Designing a nanobody against ApaG

An arginine on a strand of ApaG, a protein from Hyphomicrobiales, places a positive charge among tryptophan, tyrosine and valine side chains. This patch of our target faces the nanobody's CDR3 loop, while CDR1 and CDR2 lie across nearby strands.

The target sequence: MDGLKYKAITGSVQVIVETEYEPDRSCEEEGEHFWAYHIEIHNLGQSDIQLRARYWRIVDGMGRVHEVRGRGVVGEEPLIEAGDWYSYSSGCPLSSDSGIMSGHFEMEADDGSLFEVVIPSFSLDLPDQIVTLN

The starting nanobody: EVQLLESGGGLVQPGGSLRLSCAASGFTSRFDVMYWVRQAPGKGPEWVSTIYLINGRTYYADSVKGRFTISRDNSKNTLYLQMNSLRAEDTAVYYCAKREPGPFDTPTEYRGQGTLVTVSS

Predicted structure:
């Protein structure tokens, strides 16, 4: 059902995130939880941009902080033409059953200058479950 | 245990058509990305086409736009590549591939064994 999407805009670049818990890649007995997330990056501007790096900050349900930095996304540094968009899917493993992700992309403008694009903060939650009420 | 099995390759004359199939086993998430890569003799791998399972959006290399169509049968967990107007330069081993969500924007990828397409008079 749920079409919850998180959105943020930085200048003329919009980032849209949706996420989903993946039971098949999780094991509650081992305290292993995995969420997939899908990101769309829309270039609403007039010139091409290129994704060069990402930064993630993850806070789990126990308040532990994990930070990730790296070049590109999913092995790519995509060029996103003016008026077009790029998307990818990835995931977040946690040893708790909840968390929050936030971060930014580092983009390169057509003149070679670098700028940050905000990734909207999004929650990682267990799916709505039908709980038998007593 | 993701497994990808390509089929449908063979010998075809220039201007002909073939449809490649890729049967996927194991769990498939709507967040997976499936794609075709080809490798001609003596050359490096060349990306051909991608489909995003989350929204069905497709992408094509310039060399195949208008001639090839990627598609998926959700009920059979099968990826297809319809190849029309084949040319000698399309001769290659065609690999089906899948990228599932990896951790923190790293890729987790699987590739099949490939199926040979030969375009020759």
């Amino acid at each position: 059902m749920d079409g919850l999407k998180y959105k943020a805009i930085t200048g003329s670049v919009q980032v849209i995130v949706e996420t989903e818990y993946e039971p098949d890649r999780s094991c509650e007995e081992e305290g292993e939880h995995f969420w997939a997330y899908h990101i769309e990056i829309h270039n609403l501007g007039q010139s091409d941009i290129q994704l060069r790096a990402r930064y993630w900050r993850i806070v789990d349900g126990m308040g532990r902080v994990h930070e990730v930095r790296g070049r590109g996304v999913v092995g790519e540094e995509p060029l996103i033409e003016a008026g077009d968009w790029y998307s990818y899917s990835s995931g977040c493993p946690l040893s708790s059953d909840s968390g929050i992700m936030s971060g930014h992309f580092e983009m390169e403008a057509d003149d070679g200058s670098l700028f940050e694009v905000v990734i909207p903060s999004f929650s990682l939650d267990l799916p709505d479950q039908i709980v038998t009420l007593n | 245990e993701v497994q990808l099995l390509e089929s449908g390759g063979g010998l075809v004359q220039p201007g002909g058509s073939l449809r490649l199939s890729c049967a996927a086993s194991g769990f498939t998430s709507r967040f997976d990305v499936m794609y075709w890569v080809r490798q001609a003799p003596g050359k490096g791998p060349e990306w051909v086409s991608t489909i995003y399972l989350i929204n069905g959006r497709t992408y094509y290399a310039d060399s195949v736009k208008g001639r090839f169509t990627i598609s998926r049968d959700n009920s059979k967990n099968t990826l297809y590549l319809q190849m029309n107007s084949l040319r000698a330069e399309d001769t290659a081993v065609y690999y089906c591939a899948k990228r599932e969500p990896g951790p923190f924007d790293t890729p987790t990828e699987y590739r099949g064994q490939g199926t040979l397409v030969t375009v020759s008079s």

Every structure here is a model, and every effect on binding is computed rather than measured. Numbering runs sequentially along each chain, with no antibody scheme. Each trial alters the parent sequence, meaning the best nanobody so far.

Binder Pro107, in CDR3, rests against the target's Val74. Should we expect Pro107 to Trp's smaller aromatic relative, Tyr, to boost binding? Yes, a large boost is predicted, and Pro107 to Tyr enters the parent sequence. Tyrosine still meets Val74, while binder Asp32 gains a salt bridge to target Arg25 and binder Thr106 a backbone hydrogen bond to target Ser90. Replacing the rigid proline may let the loop settle better, or the larger ring may cover the valine more fully.

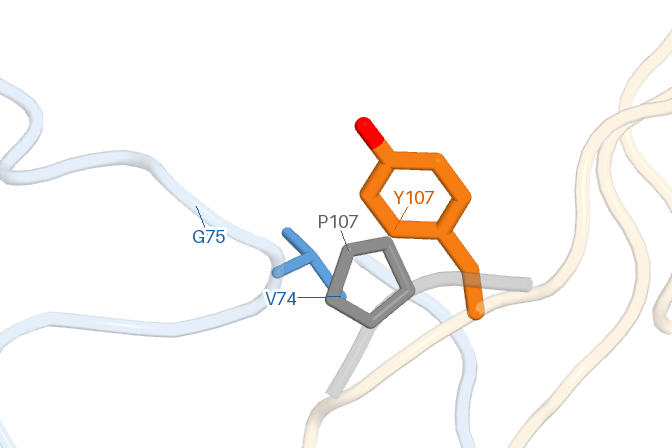
Pro107 to Tyr beside target Val74 and Gly75, with the old side chain gray, the new one orange and target residues blue. The close-ups each come from a single predicted structure, whose polar contacts are dashed; the description keeps to bonds found in a majority of the models.

In CDR2, Tyr52 lies against target His38, and Asn55 grazes target Glu40. Would you keep a variant with Tyr52 to Phe and Asn55 to Pro? Drop it; predicted binding suffers badly. Proline reaches target Trp85, but phenylalanine leaves His38 and only brushes target Ser87, and the salt bridges to target Arg25 disappear. Proline may distort the loop, though neither change is tested alone.

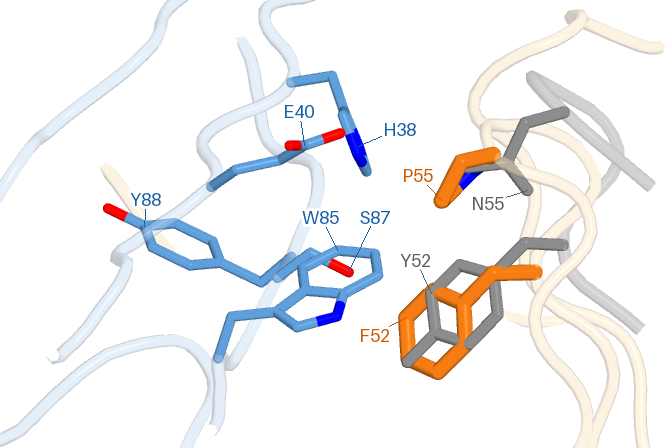
Tyr52 to Phe and Asn55 to Pro, with target His38, Glu40, Trp85 and Ser87.

Thr28 in CDR1 has no lasting contact with the target. Does Thr28 to Ile make a stronger binder or a weaker one? Neither; it is predicted to bind equivalently. Isoleucine finds no partner either, which probably explains the indifference.

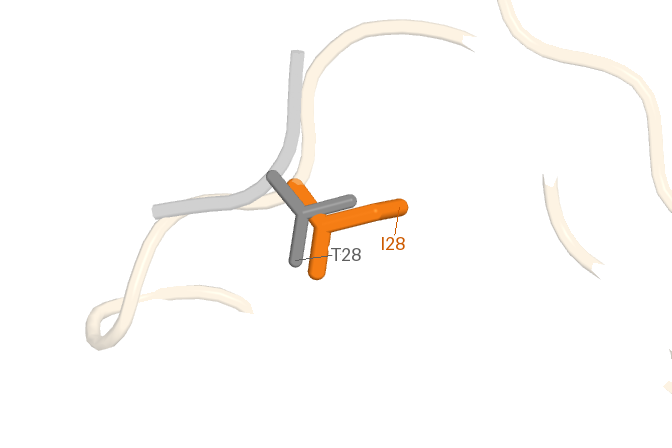
Thr28 to Ile, with no target residue near enough to draw.

Binder Pro101 sits against the target's Phe34, Ala36 and Ser90. Is Pro101 to Ala likely to reinforce the interaction? No, the prediction leaves it as is. Alanine gives up Ala36 but keeps the other partners, and its backbone bonds to target Arg25, so a small side chain seems sufficient.

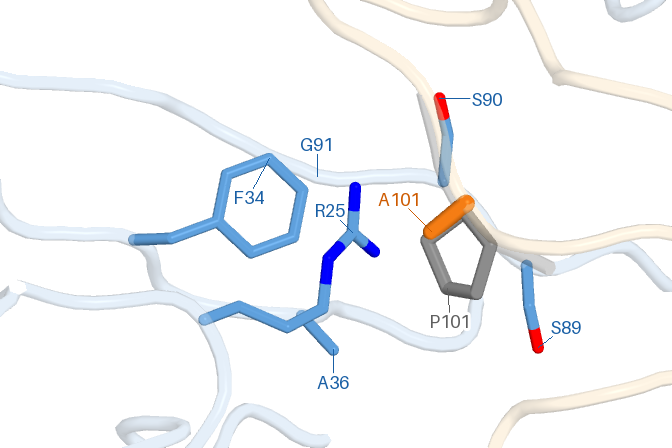
Pro101 to Ala among target Arg25, Phe34, Ala36 and Ser90.

Binder Pro103 leans on target Pro93. What happens if we introduce Pro103 to Ala? Predicted binding stays put. Alanine still touches Pro93, suggesting that this nonpolar contact does not require a ring.

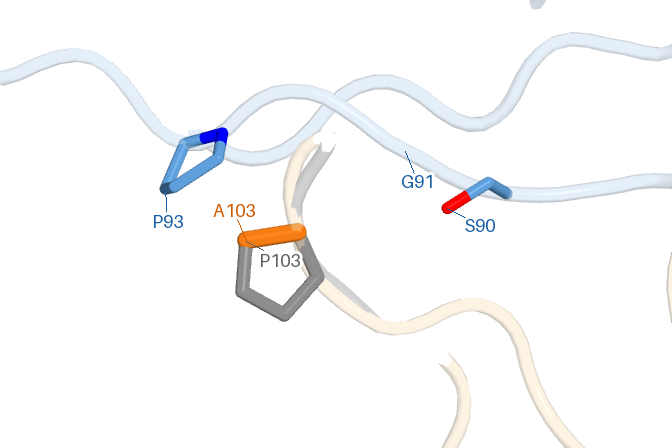
Pro103 to Ala near target Ser90, Gly91 and Pro93.

Binder Glu100 forms a salt bridge with target Arg25. Does reversing the charge, Glu100 to Arg, make it bind better? No, computed binding stays about the same. The new arginine pairs with the target's Glu22 and Asp24 but sits close to the positive Arg25, so attraction and repulsion may cancel.

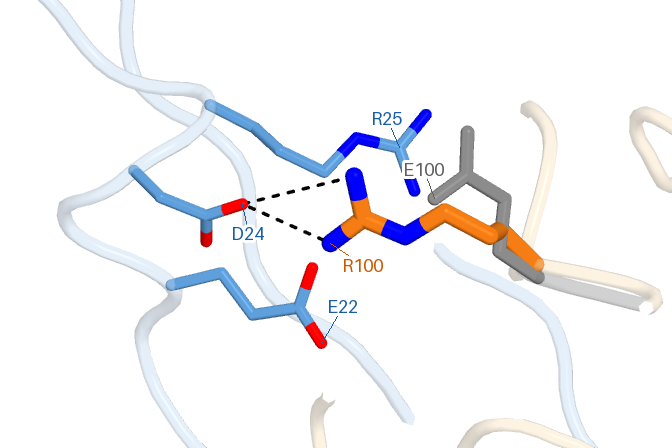
Glu100 to Arg with target Glu22, Asp24 and Arg25.

Binder Phe104 nestles among the target's Ile58, His66, Val68, Cys92 and Pro93. Should we expect a boost from Phe104 to Trp? No, expect no change. Tryptophan keeps those neighbours and the backbone hydrogen bonds to target Arg54 and Gly91. This largely nonpolar patch apparently accepts extra bulk without rewarding it.

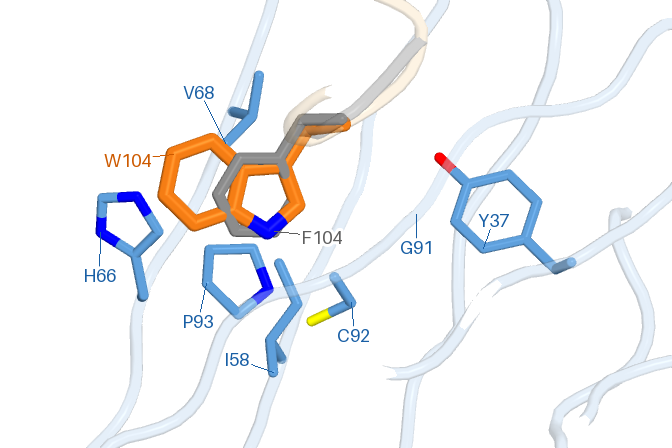
Phe104 to Trp among target Ile58, His66, Val68, Cys92 and Pro93.

Binder Ser29 hydrogen-bonds to target Glu22, while binder Arg57 pairs with target Glu40 and lies on target Trp85. Would you keep Ser29 to Lys together with Arg57 to Leu? Either way; predicted binding doesn't shift, and the parent sequence stands. Lysine touches Glu22 and forms a salt bridge with target Asp24, while leucine retains only Trp85. One charge pair may simply replace another.

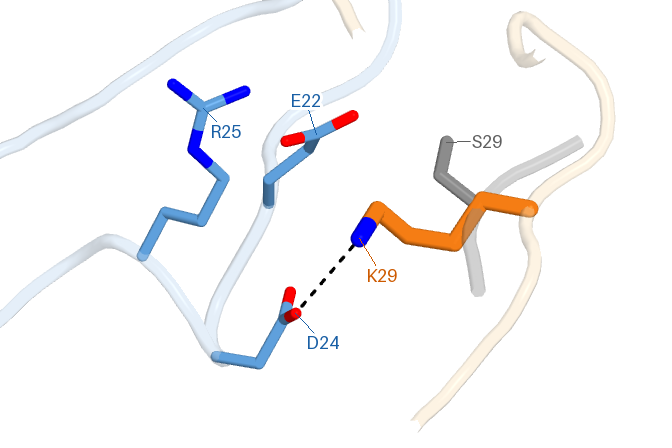
Ser29 to Lys beside target Glu22, Asp24 and Arg25.

Phe31 in CDR1 spreads over the target's Thr19, Glu20, Ala36, Tyr37 and His38. Is the Phe31 to Asn variant stronger or weaker than the parent sequence? Much weaker, by prediction. Asparagine hydrogen-bonds to target Glu20, Glu22 and Ser89, but the broad packing is gone. Polar bonds that compete with water probably cannot repay the loss of a buried ring.

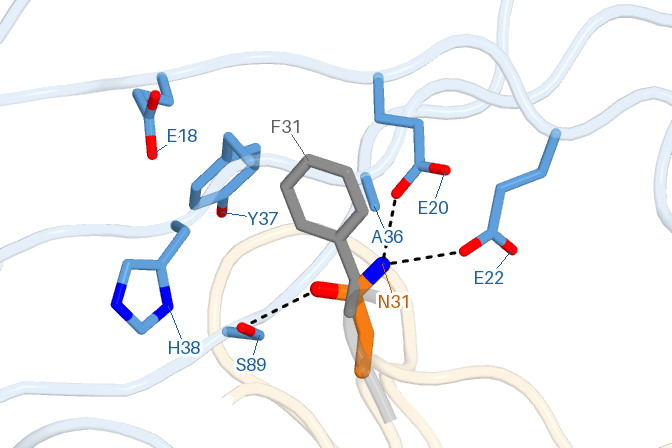
Phe31 to Asn with target Glu20, Glu22, Ala36, Tyr37, His38 and Ser89.

Binder Arg99 now only skims target Val74 and Glu76, while the backbone of binder Gly102 bonds to target Ser90 and Gly91. Are Arg99 to Tyr and Gly102 to Tyr likely to reinforce the interaction? No, it is predicted to be severely undermined. The variant cannot be placed reliably, so its contacts are unknown. A ring may not fit where glycine hugs the strand, but either change could be responsible.

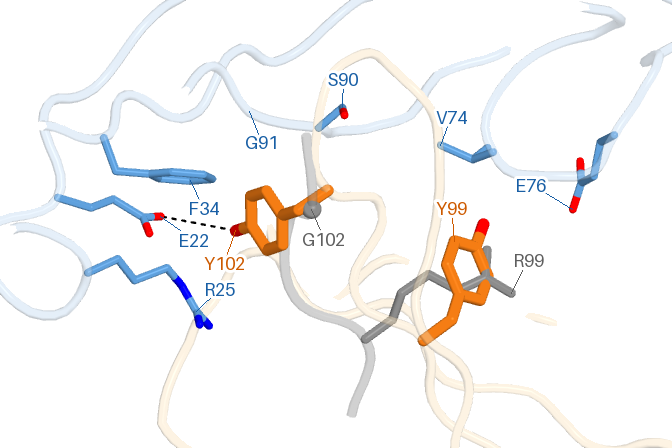
Arg99 to Tyr and Gly102 to Tyr, with target Val74, Glu76, Ser90 and Gly91.

Binder Thr106 reaches target Ser90 through a backbone hydrogen bond. Suppose we introduce Thr106 to Leu: what happens? Modelled binding holds steady. Leucine makes the same bond, which presumably depends little on the side chain.

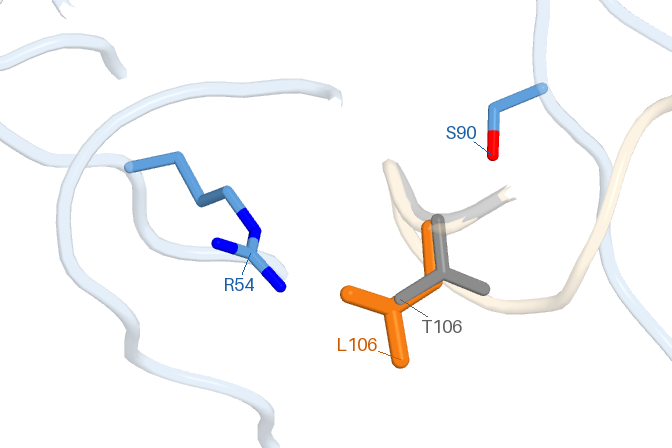
Thr106 to Leu near target Arg54 and Ser90.

Return to binder Pro103, on target Pro93, and binder Phe104, in the patch around target Ile58. Do Pro103 to Tyr and Phe104 to Val improve binding? No, the prediction is about the same. Tyrosine adds target Phe34. Valine keeps the backbone bonds and, on the target, holds Ile58 and Val68, gains Trp56, and loses His66, Cys92 and Pro93. The gains may offset the losses.

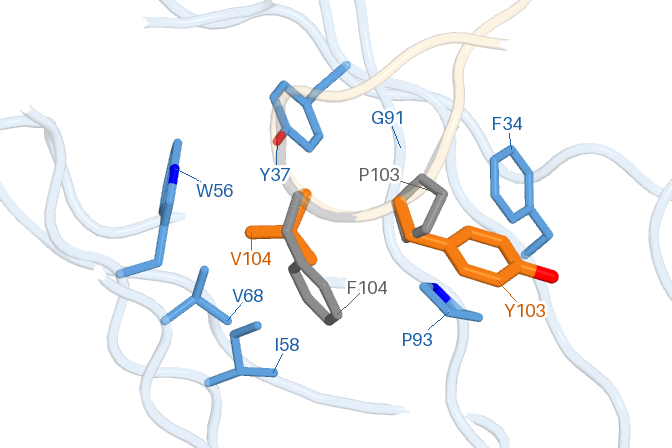
Pro103 to Tyr and Phe104 to Val, with target Phe34, Trp56, Ile58, Val68 and Pro93.

At that same contact with target Pro93, should we expect Pro103 to Thr to boost binding? No, expect much the same affinity. Threonine preserves the contact. The binder's Asp32 and Glu100 both lose their salt bridges to target Arg25, which suggests those pairs contribute little.

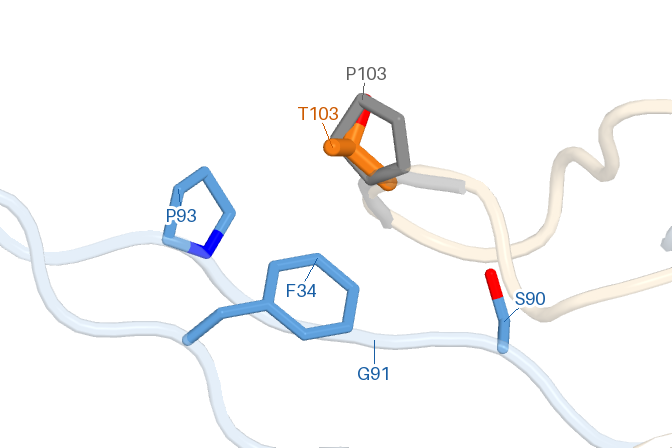
Pro103 to Thr near target Phe34, Ser90, Gly91 and Pro93.

Binder Val33 has no persistent target partner, and binder Tyr52 rests on target His38. Would you keep or drop Val33 to Asp combined with Tyr52 to Ala? Keep it; predicted binding improves, and both changes join the parent sequence. Neither new residue steadily touches the target, so the contacts do not explain the gain, and neither change can take the credit alone.

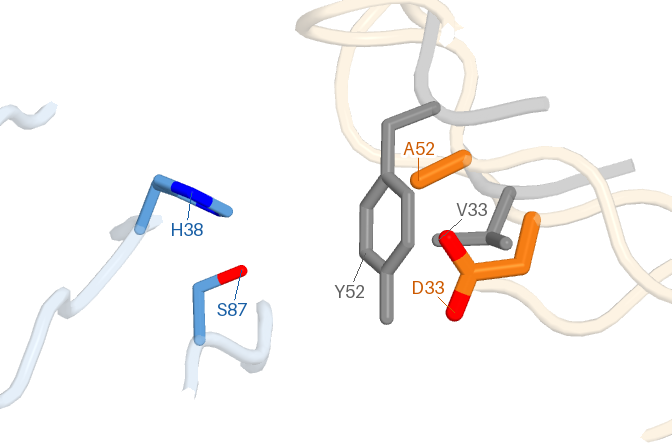
Val33 to Asp and Tyr52 to Ala, with target His38 and Ser87.

Binder Arg99 still grazes target Val74 and Glu76, and binder Pro101 meets target Arg25, Phe34 and Ser90. Do Arg99 to Leu and Pro101 to Glu give a stronger binder or a weaker one? A far weaker one is predicted, with no trustworthy arrangement of the complex. A charged glutamate may be unwelcome beside Phe34, where proline and alanine both fit, although losing Arg99 could also matter.

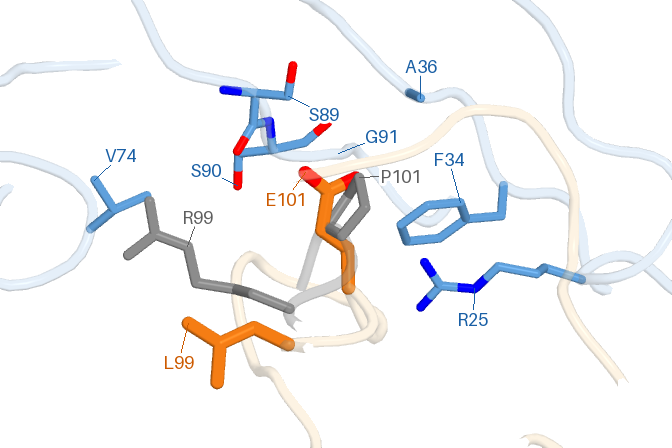
Arg99 to Leu and Pro101 to Glu laid onto the earlier design's pose, with target Arg25, Phe34, Val74 and Ser90.

Binder Asp105 forms a salt bridge with target Arg54, our opening arginine, and hydrogen-bonds to the target's Tyr37, Trp56 and Tyr88. Binder Arg57 lies on target Trp85. Are Arg57 to Tyr and Asp105 to Met likely to reinforce the interaction? No, expect it to be greatly undermined. The model settles on no dependable placement. Methionine cannot reproduce the carboxylate's polar network, a plausible cause, though the paired change prevents certainty.

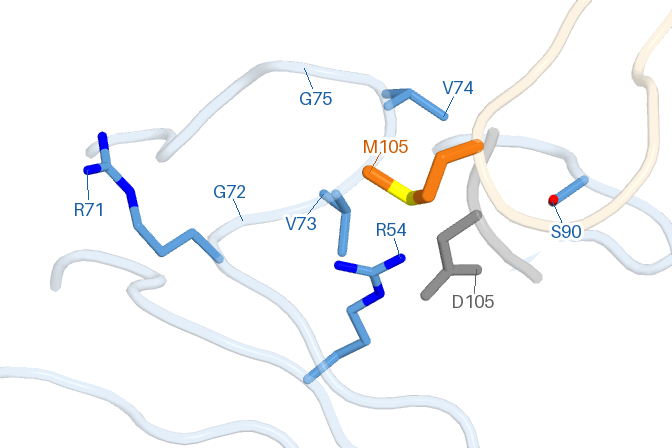
Asp105 to Met with target Arg54, Val73, Val74 and Ser90.

In the current parent sequence, Pro103 still touches target Pro93. What happens if we introduce Pro103 to Ala in this background? Computed binding stays put. Alanine again keeps the contact, so a methyl group appears to be enough.

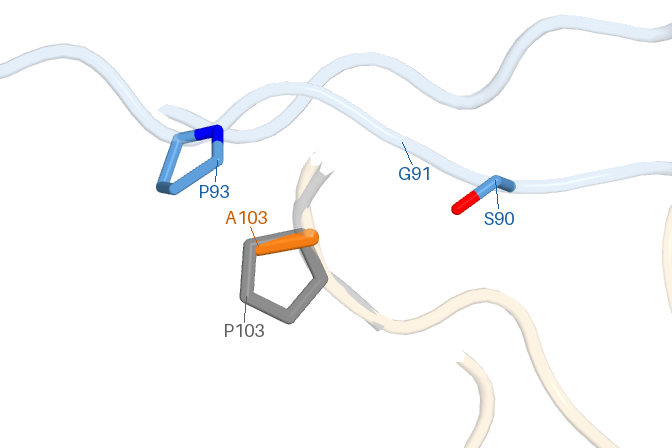
Pro103 to Ala beside target Ser90, Gly91 and Pro93.

Ile54 in CDR2 presses against the target's Glu18 and His38. Does Ile54 to Asn make the nanobody bind better? No, it is predicted to bind worse. Asparagine leaves Glu18 and scarcely reaches His38, probably because a polar amide covers this surface less well than a branched hydrocarbon.

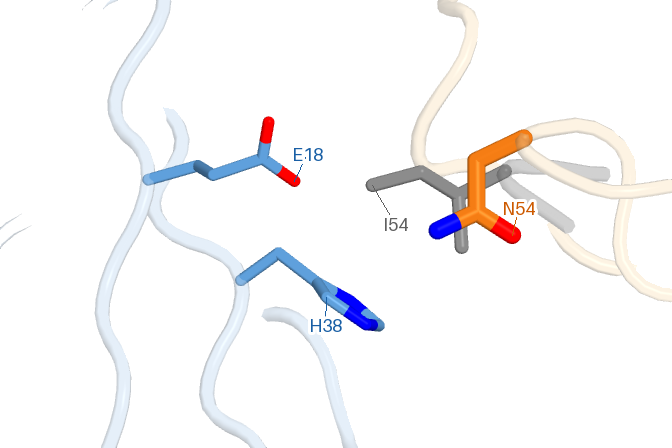
Ile54 to Asn with target Glu18 and His38.

The best design overall carries Val33 to Asp, Tyr52 to Ala and Pro107 to Tyr. It is predicted to bind far better than the start, and its interface is modelled with confidence.

Its sequence: EVQLLESGGGLVQPGGSLRLSCAASGFTSRFDDMYWVRQAPGKGPEWVSTIALINGRTYYADSVKGRFTISRDNSKNTLYLQMNSLRAEDTAVYYCAKREPGPFDTYTEYRGQGTLVTVSS

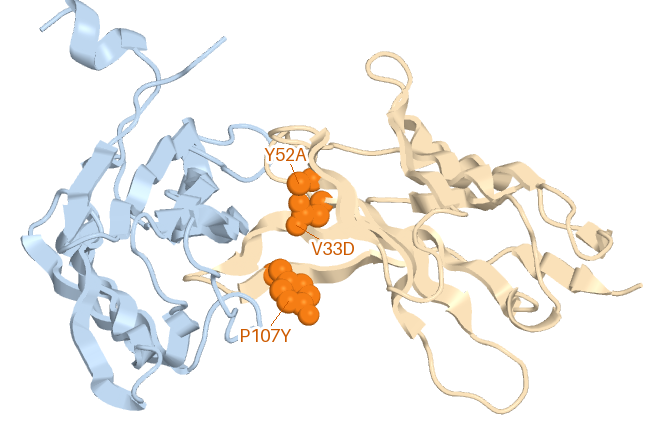
The whole final complex, with the target pale blue, the binder pale orange and the side chains that differ from the start as orange spheres.

So what does ApaG want from a binder? The predictions favor nonpolar cover around target His38, supplied by an aromatic ring at binder position 31 and a branched side chain at 54. In CDR3 they favor tyrosine over proline at 107, against target Val74. They also appear to favor Asp105 facing target Arg54, a small uncharged residue at 101 and glycine at 102, although the losses at those positions come from paired changes with uncertain structures.

Binder position 104 accepts the different hydrophobic side chains tried, while 28, 100, 103 and 106 tolerate their substitutions, and Asp33 with Ala52 is favored as a pair. The predictions argue against combining Phe52 with Pro55, against bulk or charge where CDR3 runs closest to target Ser90, and against trading the nonpolar packing of binder positions 31 and 54 for a small polar side chain.